# Changing a minibinder against an ArsR family transcriptional regulator

The target is an ArsR family transcriptional regulator from Actinomycetes: MANNERDRSRHVSGVVFGNRHRLELLVALAKAGDDGVCLSQLSDARGVPASVYYAPIRGLISVGLVDKLGRTRGDRRCWYRRHEGQDRFWSCVQALAGELSEVETS

Starting minibinder: SIRLLELKPDKRLRVRSDNLGTTYIIVNDKNGKPLVAVFLDKQGKVIDTEYQDIPGHEYSVEMKGNILTVYDNGKIIARVEVQ

The predicted pose of the binder on its target:
């Protein structure tokens, strides 16, 4: 994944969603489905500190779109998963991300 | 209002807020990698934590009164006063 594509995507995320990392977080959650997302693994894959995801993930939890799964099984890693019963919302997330990616490349 | 009381020399403290009134107290290593995040509501109550999963490191936090203490394997790495 080229750094210029990440920079453009983060700029779009900042303009559209008010946080430079919200779009990539939403896409990761949508794609992971029931498996969920670990912020440390996402941050490694995206080349950013995990702390950039703290505000956007807490915002998503606060509105009921994401559940925090971590620690309930003794796992110190915190996993986050899209909330059940909202498949239409998460389909719209992926469609929107696709539209935004095409705007970036045209 | 966060006042730093104690911080190990190889640690860094970041304090941030969001527009929902959540305060983020983040203890990083010297390179900026987050190790412990503590989330406070508008009243200064701890509402959540995030610990980095690093082999050999068991992080924990304690709020006693208005003093937040952050531990690594039972040893203090940061203390802050919340008010």
């Amino acid at each position: 994944m080229a750094n210029n594509e990440r920079d453009r995507s983060r700029h779009v995320s900042g303009v559209v969603f008010g946080n430079r990392h919200r779009l990539e977080l939403l896409v990761a959650l949508a794609k992971a489905g029931d498996d969920g997302v670990c912020l440390s693994q996402l941050s490694d894959a995206r080349g950013v500190p995990a702390s950039v995801y703290y505000a956007p993930i807490r915002g998503l939890i606060s509105v009921g779109l994401v559940d925090k799964l971590g620690r309930t099984r003794g796992d110190r890693r915190c996993w986050y998963r899209r909330h059940e019963g909202q498949d239409r919302f998460w389909s719209c997330v992926q469609a929107l991300a696709g539209e935004l990616s095409e705007v970036e490349t045209s | 209002s966060i006042r730093l009381l104690e911080l190990k020399p190889d640690k860094r403290l970041r304090v941030r807020s969001d527009n929902l009134g959540t305060t983020y107290i983040i203890v990083n290593d010297k390179n900026g990698k987050p190790l412990v995040a503590v989330f406070l509501d508008k009243q200064g109550k701890v509402i959540d934590t995030e610990y980095q999963d690093i082999p050999g490191h068991e992080y924990s936090v304690e709020m006693k009164g208005n003093i937040l203490t952050v531990y690594d394997n039972g040893k203090i790495i940061a203390r802050v006063e919340v008010q």

Every structure, and every gain or loss in binding, is computed rather than measured.

## p.Pro34Arg, p.Ala37Glu, p.Phe39Tyr and p.Glu50Trp

What do these changes do to binding? They are predicted to weaken it, so the starting minibinder remains the parent sequence. Its Ala37, Phe39 and Glu50 surround target Tyr54, while its Pro34 rests against target Pro49, Ala50 and Ser51. The new design cannot be placed reliably on the target; added charge and bulk may disrupt this packing.

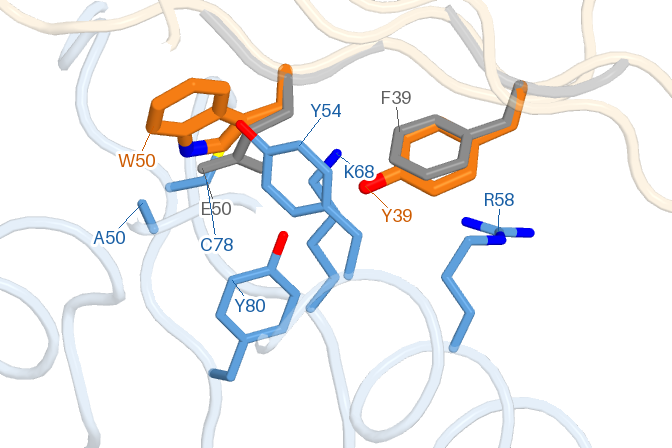
Binder p.Glu50Trp and p.Phe39Tyr are overlaid on the parent pose near target Tyr54, Arg58 and Tyr80, with old side chains gray, new ones orange and target residues blue. In every panel, a dashed line is a polar contact in that particular model; a bond that most other predictions lack is treated as absent in the text.

## p.Glu50Phe and p.Tyr51Gln

Does this pair improve, impair or maintain binding? It impairs predicted binding. In the parent sequence, Glu50 hydrogen-bonds to target Tyr80, and Tyr51 lies against target Arg71. The new contacts are uncertain, but phenylalanine's side chain cannot supply that hydrogen bond.

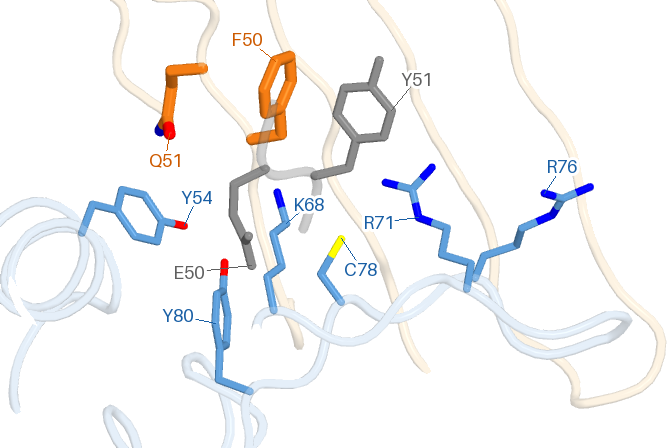
Binder p.Glu50Phe and p.Tyr51Gln appear with target Tyr54, Arg71 and Tyr80.

## p.Glu50Phe and p.Asp53Lys

Would one expect this design to bind less well than the parent sequence? Yes, weaker binding is expected. No dependable pose emerges. Besides removing the glutamate that bonds to target Tyr80, the design puts a positive charge where binder Asp53 meets target Arg77, possibly causing repulsion.

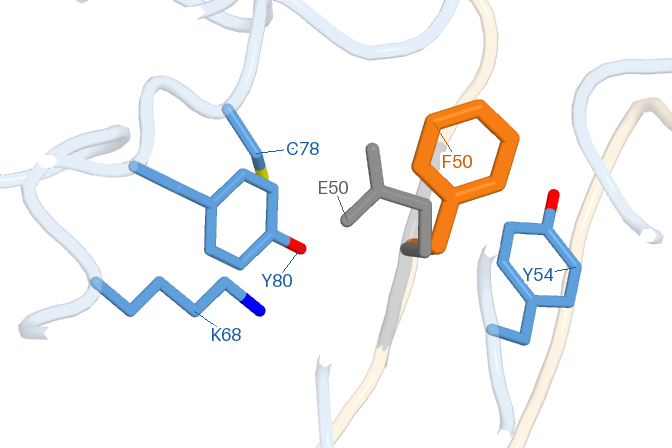
Binder p.Glu50Phe is overlaid on the parent pose beside target Tyr54 and Tyr80.

## p.Ile26Ala and p.Thr49Phe

Do these changes reduce affinity? Yes, predicted affinity falls. Binder Ile26 leans on target Tyr54, and alanine probably leaves a gap. Binder Thr49 hydrogen-bonds to target Lys68 through the backbone, so phenylalanine's effect is unclear without a trustworthy pose.

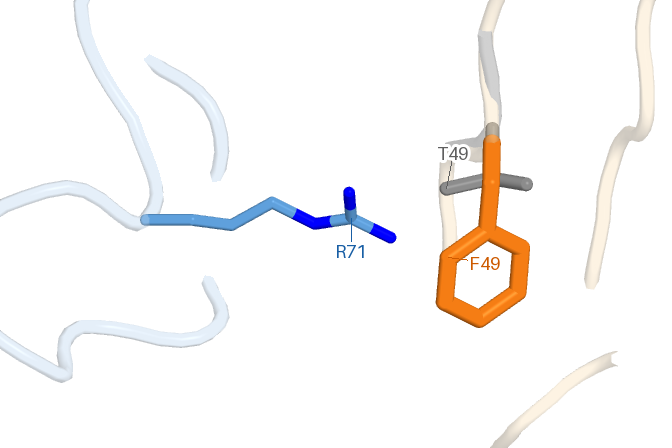
Binder p.Thr49Phe is superimposed on the parent pose near target Arg71.

## p.Pro34Val, p.Ala37Asn and p.Gln52Thr

What happens to binding here? It is predicted to weaken. Binder Pro34 contacts target Ala50, which binder Gln52 only grazes. The new arrangement is unresolved, but a polar asparagine may fit poorly where binder Ala37 meets target Tyr54.

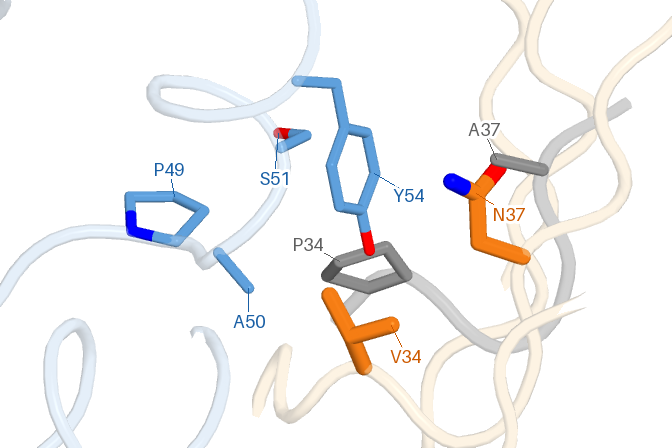
Binder p.Pro34Val and p.Ala37Asn appear with target Ala50, Ser51 and Tyr54.

## p.Ala37Phe, p.Phe39Gln and p.Asp53Glu

Is binding likely to improve, suffer or hold steady? It is predicted to suffer. With no reliable pose, one can only infer that phenylalanine at binder position 37 crowds target Tyr54, while glutamine at 39 removes aromatic cover from target Tyr54 and Arg58.

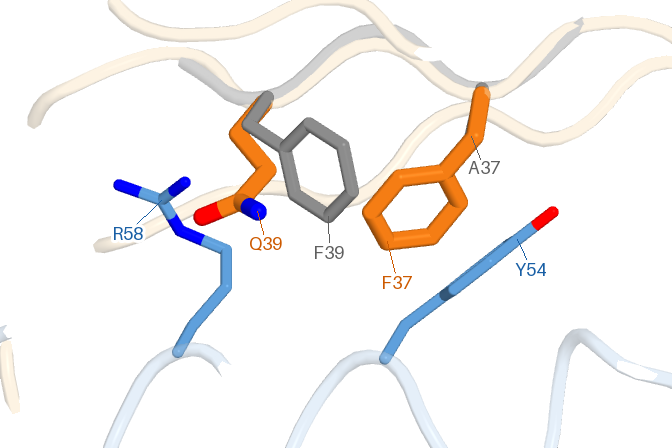
Binder p.Phe39Gln and p.Ala37Phe are overlaid on the parent pose beside target Tyr54 and Arg58.

## p.Thr49Gln and p.Glu50Met

Should this design bind less well than the parent sequence? Yes, weaker binding is predicted. Its placement is uncertain. Methionine has roughly glutamate's reach but lacks the carboxylate, again suggesting that the hydrogen bond to target Tyr80 matters.

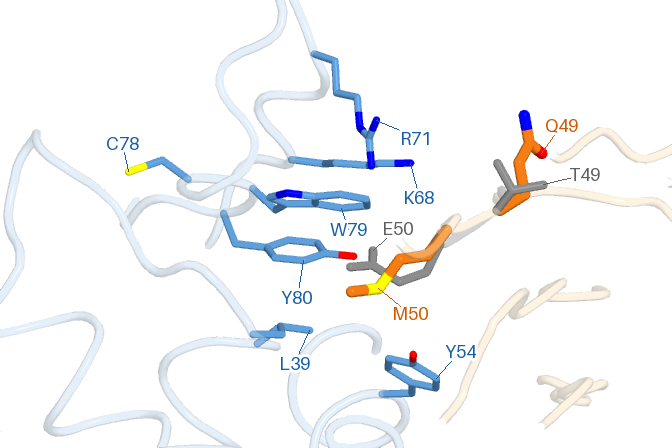
Binder p.Glu50Met and p.Thr49Gln appear with target Tyr54, Lys68 and Tyr80.

## p.Pro34Val and p.Gln52Arg

Does this pair reduce affinity? No, it raises predicted affinity greatly, and the design becomes the parent sequence. Where binder Gln52 only brushes target Ser40 and Ala50, the longer, positive Arg52 rests against Ser40 and forms a salt bridge with target Asp44. Binder Lys33 also gains a bridge to that aspartate, while Val34 keeps contact with target Ala50 and Ser51 but leaves Pro49.

The new charge pairing plausibly outweighs two losses: binder Asp48's bridge to target Arg58 and binder Glu50's packing against target Tyr54. Neither change can be credited alone.

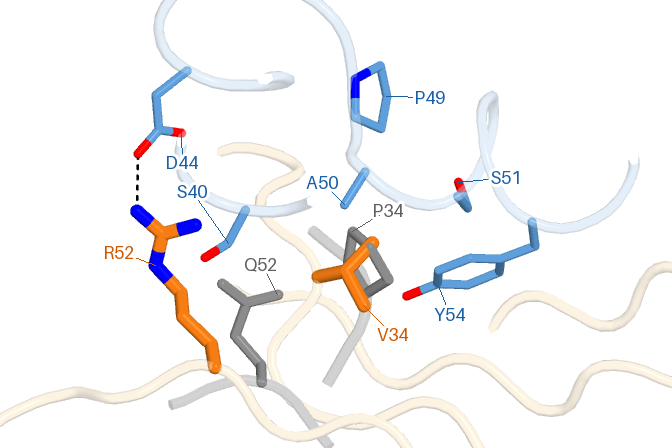
Binder p.Pro34Val and p.Gln52Arg appear with target Ser40, Asp44, Ala50 and Ser51.

## p.Tyr24His, p.Val34Leu, p.Tyr51Trp and p.Asp53Glu

How does this combination affect binding? Predicted binding weakens sharply. In the parent sequence, Tyr24 covers target Tyr54 and Arg58, and Asp53 adjoins target Arg76 and Arg77. No clear pose results, but histidine may cover less surface, and the other, larger replacements may crowd their neighbors.

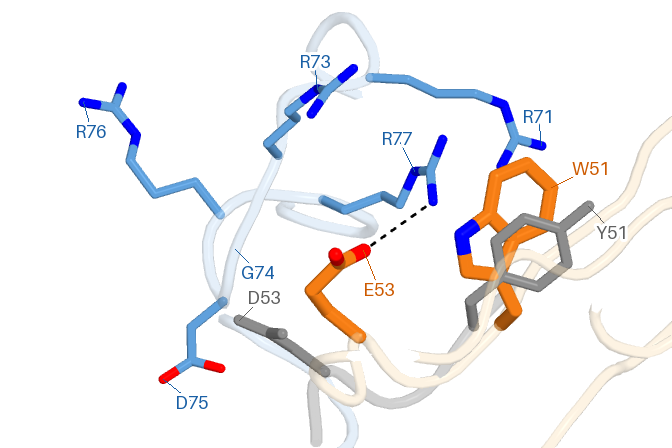
Binder p.Asp53Glu and p.Tyr51Trp appear with target Arg71, Asp75, Arg76 and Arg77.

## p.Ile47Lys and p.Asp53Asn

Do these changes improve, impair or maintain binding? They greatly impair predicted binding. Binder Asp53 sits near the like-charged target Asp75, but neutralizing it may sacrifice attraction to target Arg76 and Arg77. Binder Ile47 skims target Arg58, which lysine could repel. The modelled complex is too uncertain to settle either idea.

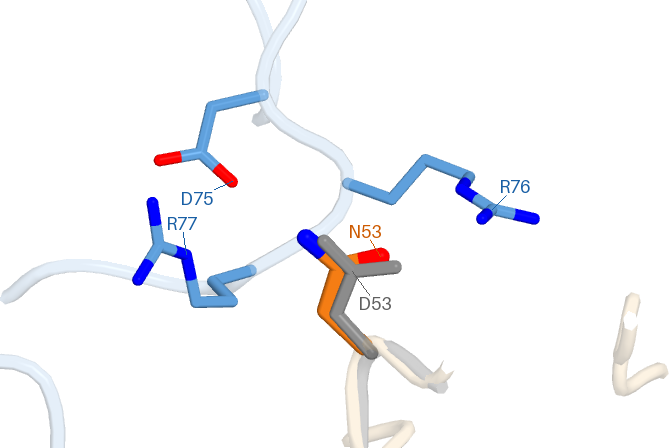
Binder p.Asp53Asn is overlaid on the parent pose near target Asp75, Arg76 and Arg77.

## p.Asp18Tyr, p.Thr22Tyr, p.Tyr24Asp and p.His57Gln

Would one anticipate weaker binding than with the parent sequence? Yes, far weaker binding is predicted. The design has no convincing placement. It probably forfeits both binder Thr22's hydrogen bond to target Arg58 and binder Tyr24's aromatic contact with target Tyr54.

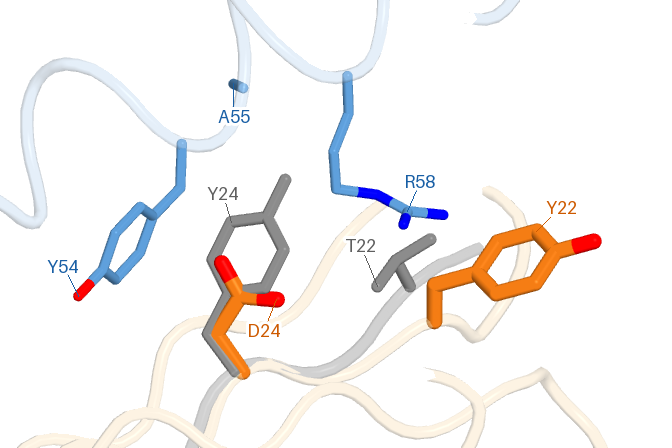
Binder p.Tyr24Asp and p.Thr22Tyr are superimposed on the parent pose beside target Tyr54, Ala55 and Arg58.

## p.Thr22Tyr, p.Ala37Ile and p.Ile54Asp

Does this set lower affinity? Yes, computed affinity drops steeply. Binder Thr22 and Ala37 are small residues against target Arg58 and Tyr54 respectively, whereas binder Ile54 makes no lasting contact. Crowding is plausible, though the new geometry is unresolved.

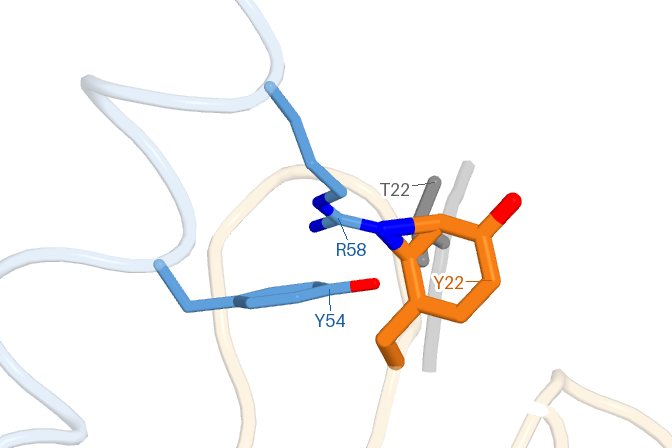
Binder p.Thr22Tyr appears with target Tyr54 and Arg58.

## p.Ser1Glu and p.Val34Pro

What does this pair do to binding? It weakens predicted binding greatly, leaving no reliable pose even with binder Arg52 retained. Binder Ser1 has no stable target contact, so suspicion falls on losing Val34 beside target Ala50 and Ser51. Proline might restrict the loop that presents binder Lys33 to target Asp44.

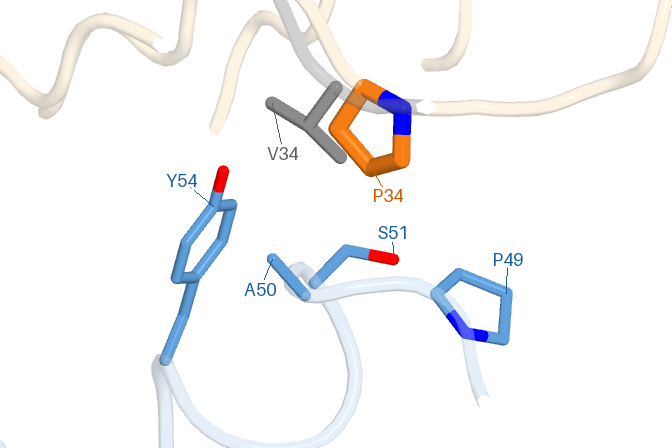
Binder p.Val34Pro appears with target Pro49, Ala50 and Ser51.

## p.Arg16Gln, p.Tyr51Asn and p.Gly74Asp

Is binding improved, impaired or maintained? It is predicted to improve, and all three changes enter the parent sequence. Binder Arg16 has no steady partner on the target, but Gln16 hydrogen-bonds to target Ser51, including its backbone, which may explain the gain. Binder Asn51, like the tyrosine before it, only grazes the target, and binder Asp74 makes no lasting contact. Binder Glu50 regains packing against target Tyr54 while losing a salt bridge to target Lys68.

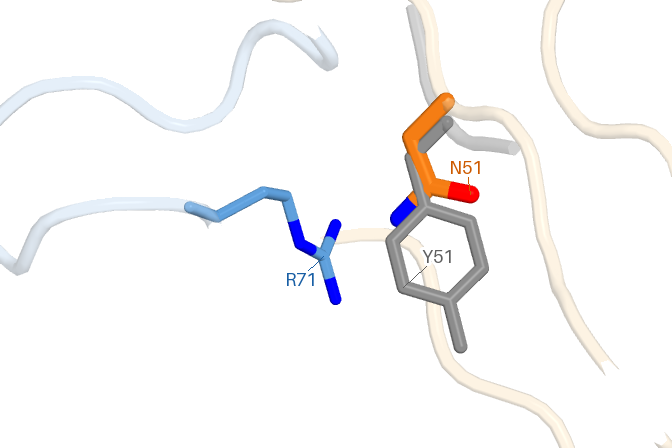
Binder p.Tyr51Asn appears with target Arg71.

## p.Tyr24Phe, p.Ala37Pro, p.Glu50Lys and p.Asp53Glu

Would this design be expected to trail the parent sequence? Yes, much weaker binding is expected. Its contacts cannot be assigned, but proline may distort the binder strand facing target Tyr54, and lysine reverses the charge of binder Glu50, the partner of target Tyr80.

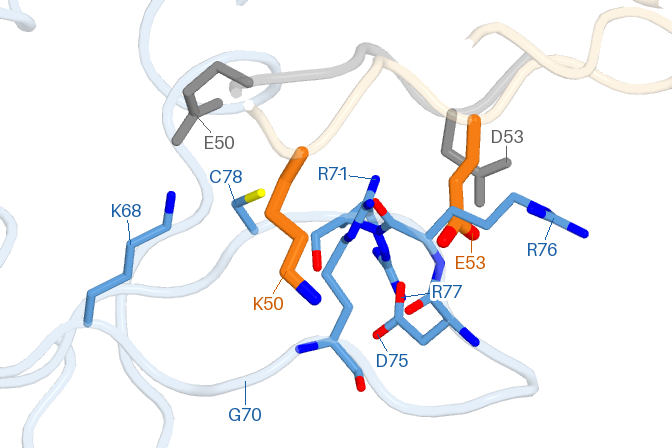
Binder p.Glu50Lys and p.Asp53Glu are overlaid on the parent pose near target Lys68, Arg76 and Arg77.

## p.Arg12Lys, p.Phe39Trp, p.His57Ser and p.Glu58Ile

Do these changes reduce affinity? No, predicted affinity rises, and all four join the parent sequence. Binder Trp39 keeps phenylalanine's contacts with target Tyr54 and Arg58; its broader ring may cover them better, although its contribution is not isolated. Binder Leu20 now nestles against target Arg58 as Thr22 and Tyr24 stop packing there. Binder Ile58 gives up glutamate's salt bridge to target Arg76, while binder positions 12 and 57 lack steady contacts before and after.

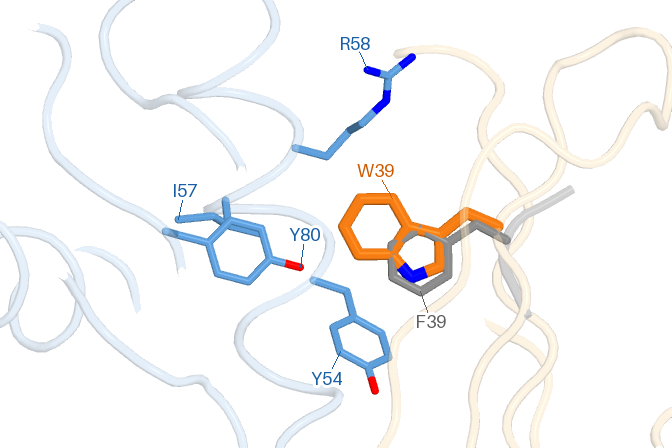
Binder p.Phe39Trp appears with target Tyr54, Ile57, Arg58 and Tyr80.

## p.Leu20Tyr, p.Glu50Leu and p.Asp53Met

How does binding respond to this combination? It is predicted to weaken severely. No firm pose emerges. Nonpolar residues replace the binder's acids facing target Tyr80, Arg76 and Arg77, probably removing useful polar interactions, and tyrosine may fit target Arg58 less well than leucine.

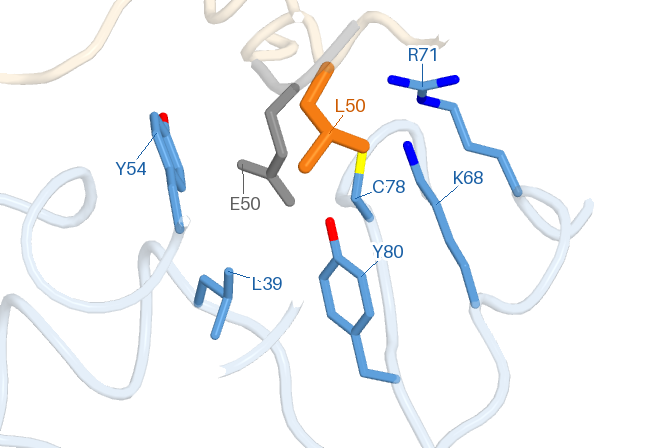
Binder p.Glu50Leu is superimposed on the parent pose beside target Tyr54, Cys78 and Tyr80.

## p.Ile26Ala and p.Thr49Pro

Does this pair improve, impair or maintain binding? It greatly impairs predicted binding. The pose is uncertain, but alanine likely loses binder Ile26's packing against target Ser51 and Tyr54. Proline lacks an amide hydrogen and suits strands poorly, so it may break the backbone bond to target Lys68.

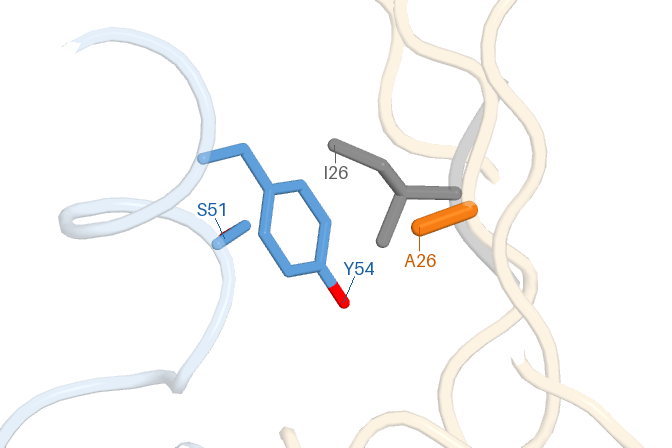
Binder p.Ile26Ala is overlaid on the parent pose near target Ser51 and Tyr54.

## What the predictions favor

The best design carries p.Arg12Lys, p.Arg16Gln, p.Pro34Val, p.Phe39Trp, p.Tyr51Asn, p.Gln52Arg, p.His57Ser, p.Glu58Ile and p.Gly74Asp. Its interface is confidently modelled, and its predicted binding far exceeds that of the starting minibinder.

Its sequence is: SIRLLELKPDKKLRVQSDNLGTTYIIVNDKNGKVLVAVWLDKQGKVIDTENRDIPGSIYSVEMKGNILTVYDNDKIIARVEVQ

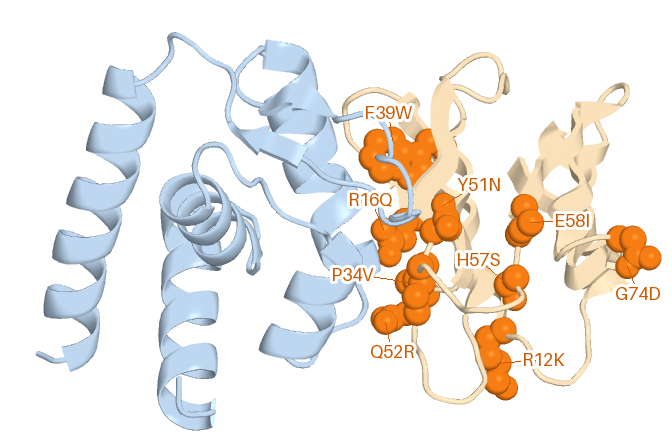
The whole complex shows the target in pale blue and the binder in pale orange, with side chains that differ from the start as orange spheres.

Because every design combines changes, preferences at single positions are inferences. The predictions favor enclosing target Tyr54 with the binder's aromatic Tyr24 and Trp39, branched Ile26 and small Ala37. Nearby, binder Leu20 and Thr22 give target Arg58 a nonpolar surface and a hydrogen bond, and binder Val34 fits against target Ala50 and Ser51.

Around this core, they favor matched polar partners: positive Lys33 and Arg52 for target Asp44, the amides Gln16 and Asn51 for target Ser51 and Arg71, and acidic Asp48, Glu50 and Asp53 for target Lys68, Tyr80 and the Arg76–Arg77 loop. Binder Thr49 adds a backbone hydrogen bond to target Lys68.

They disfavor binders that enlarge Ala37 or Thr22, shrink Ile26, replace Tyr24, Glu50 or Asp53, or place proline at position 34, 37 or 49.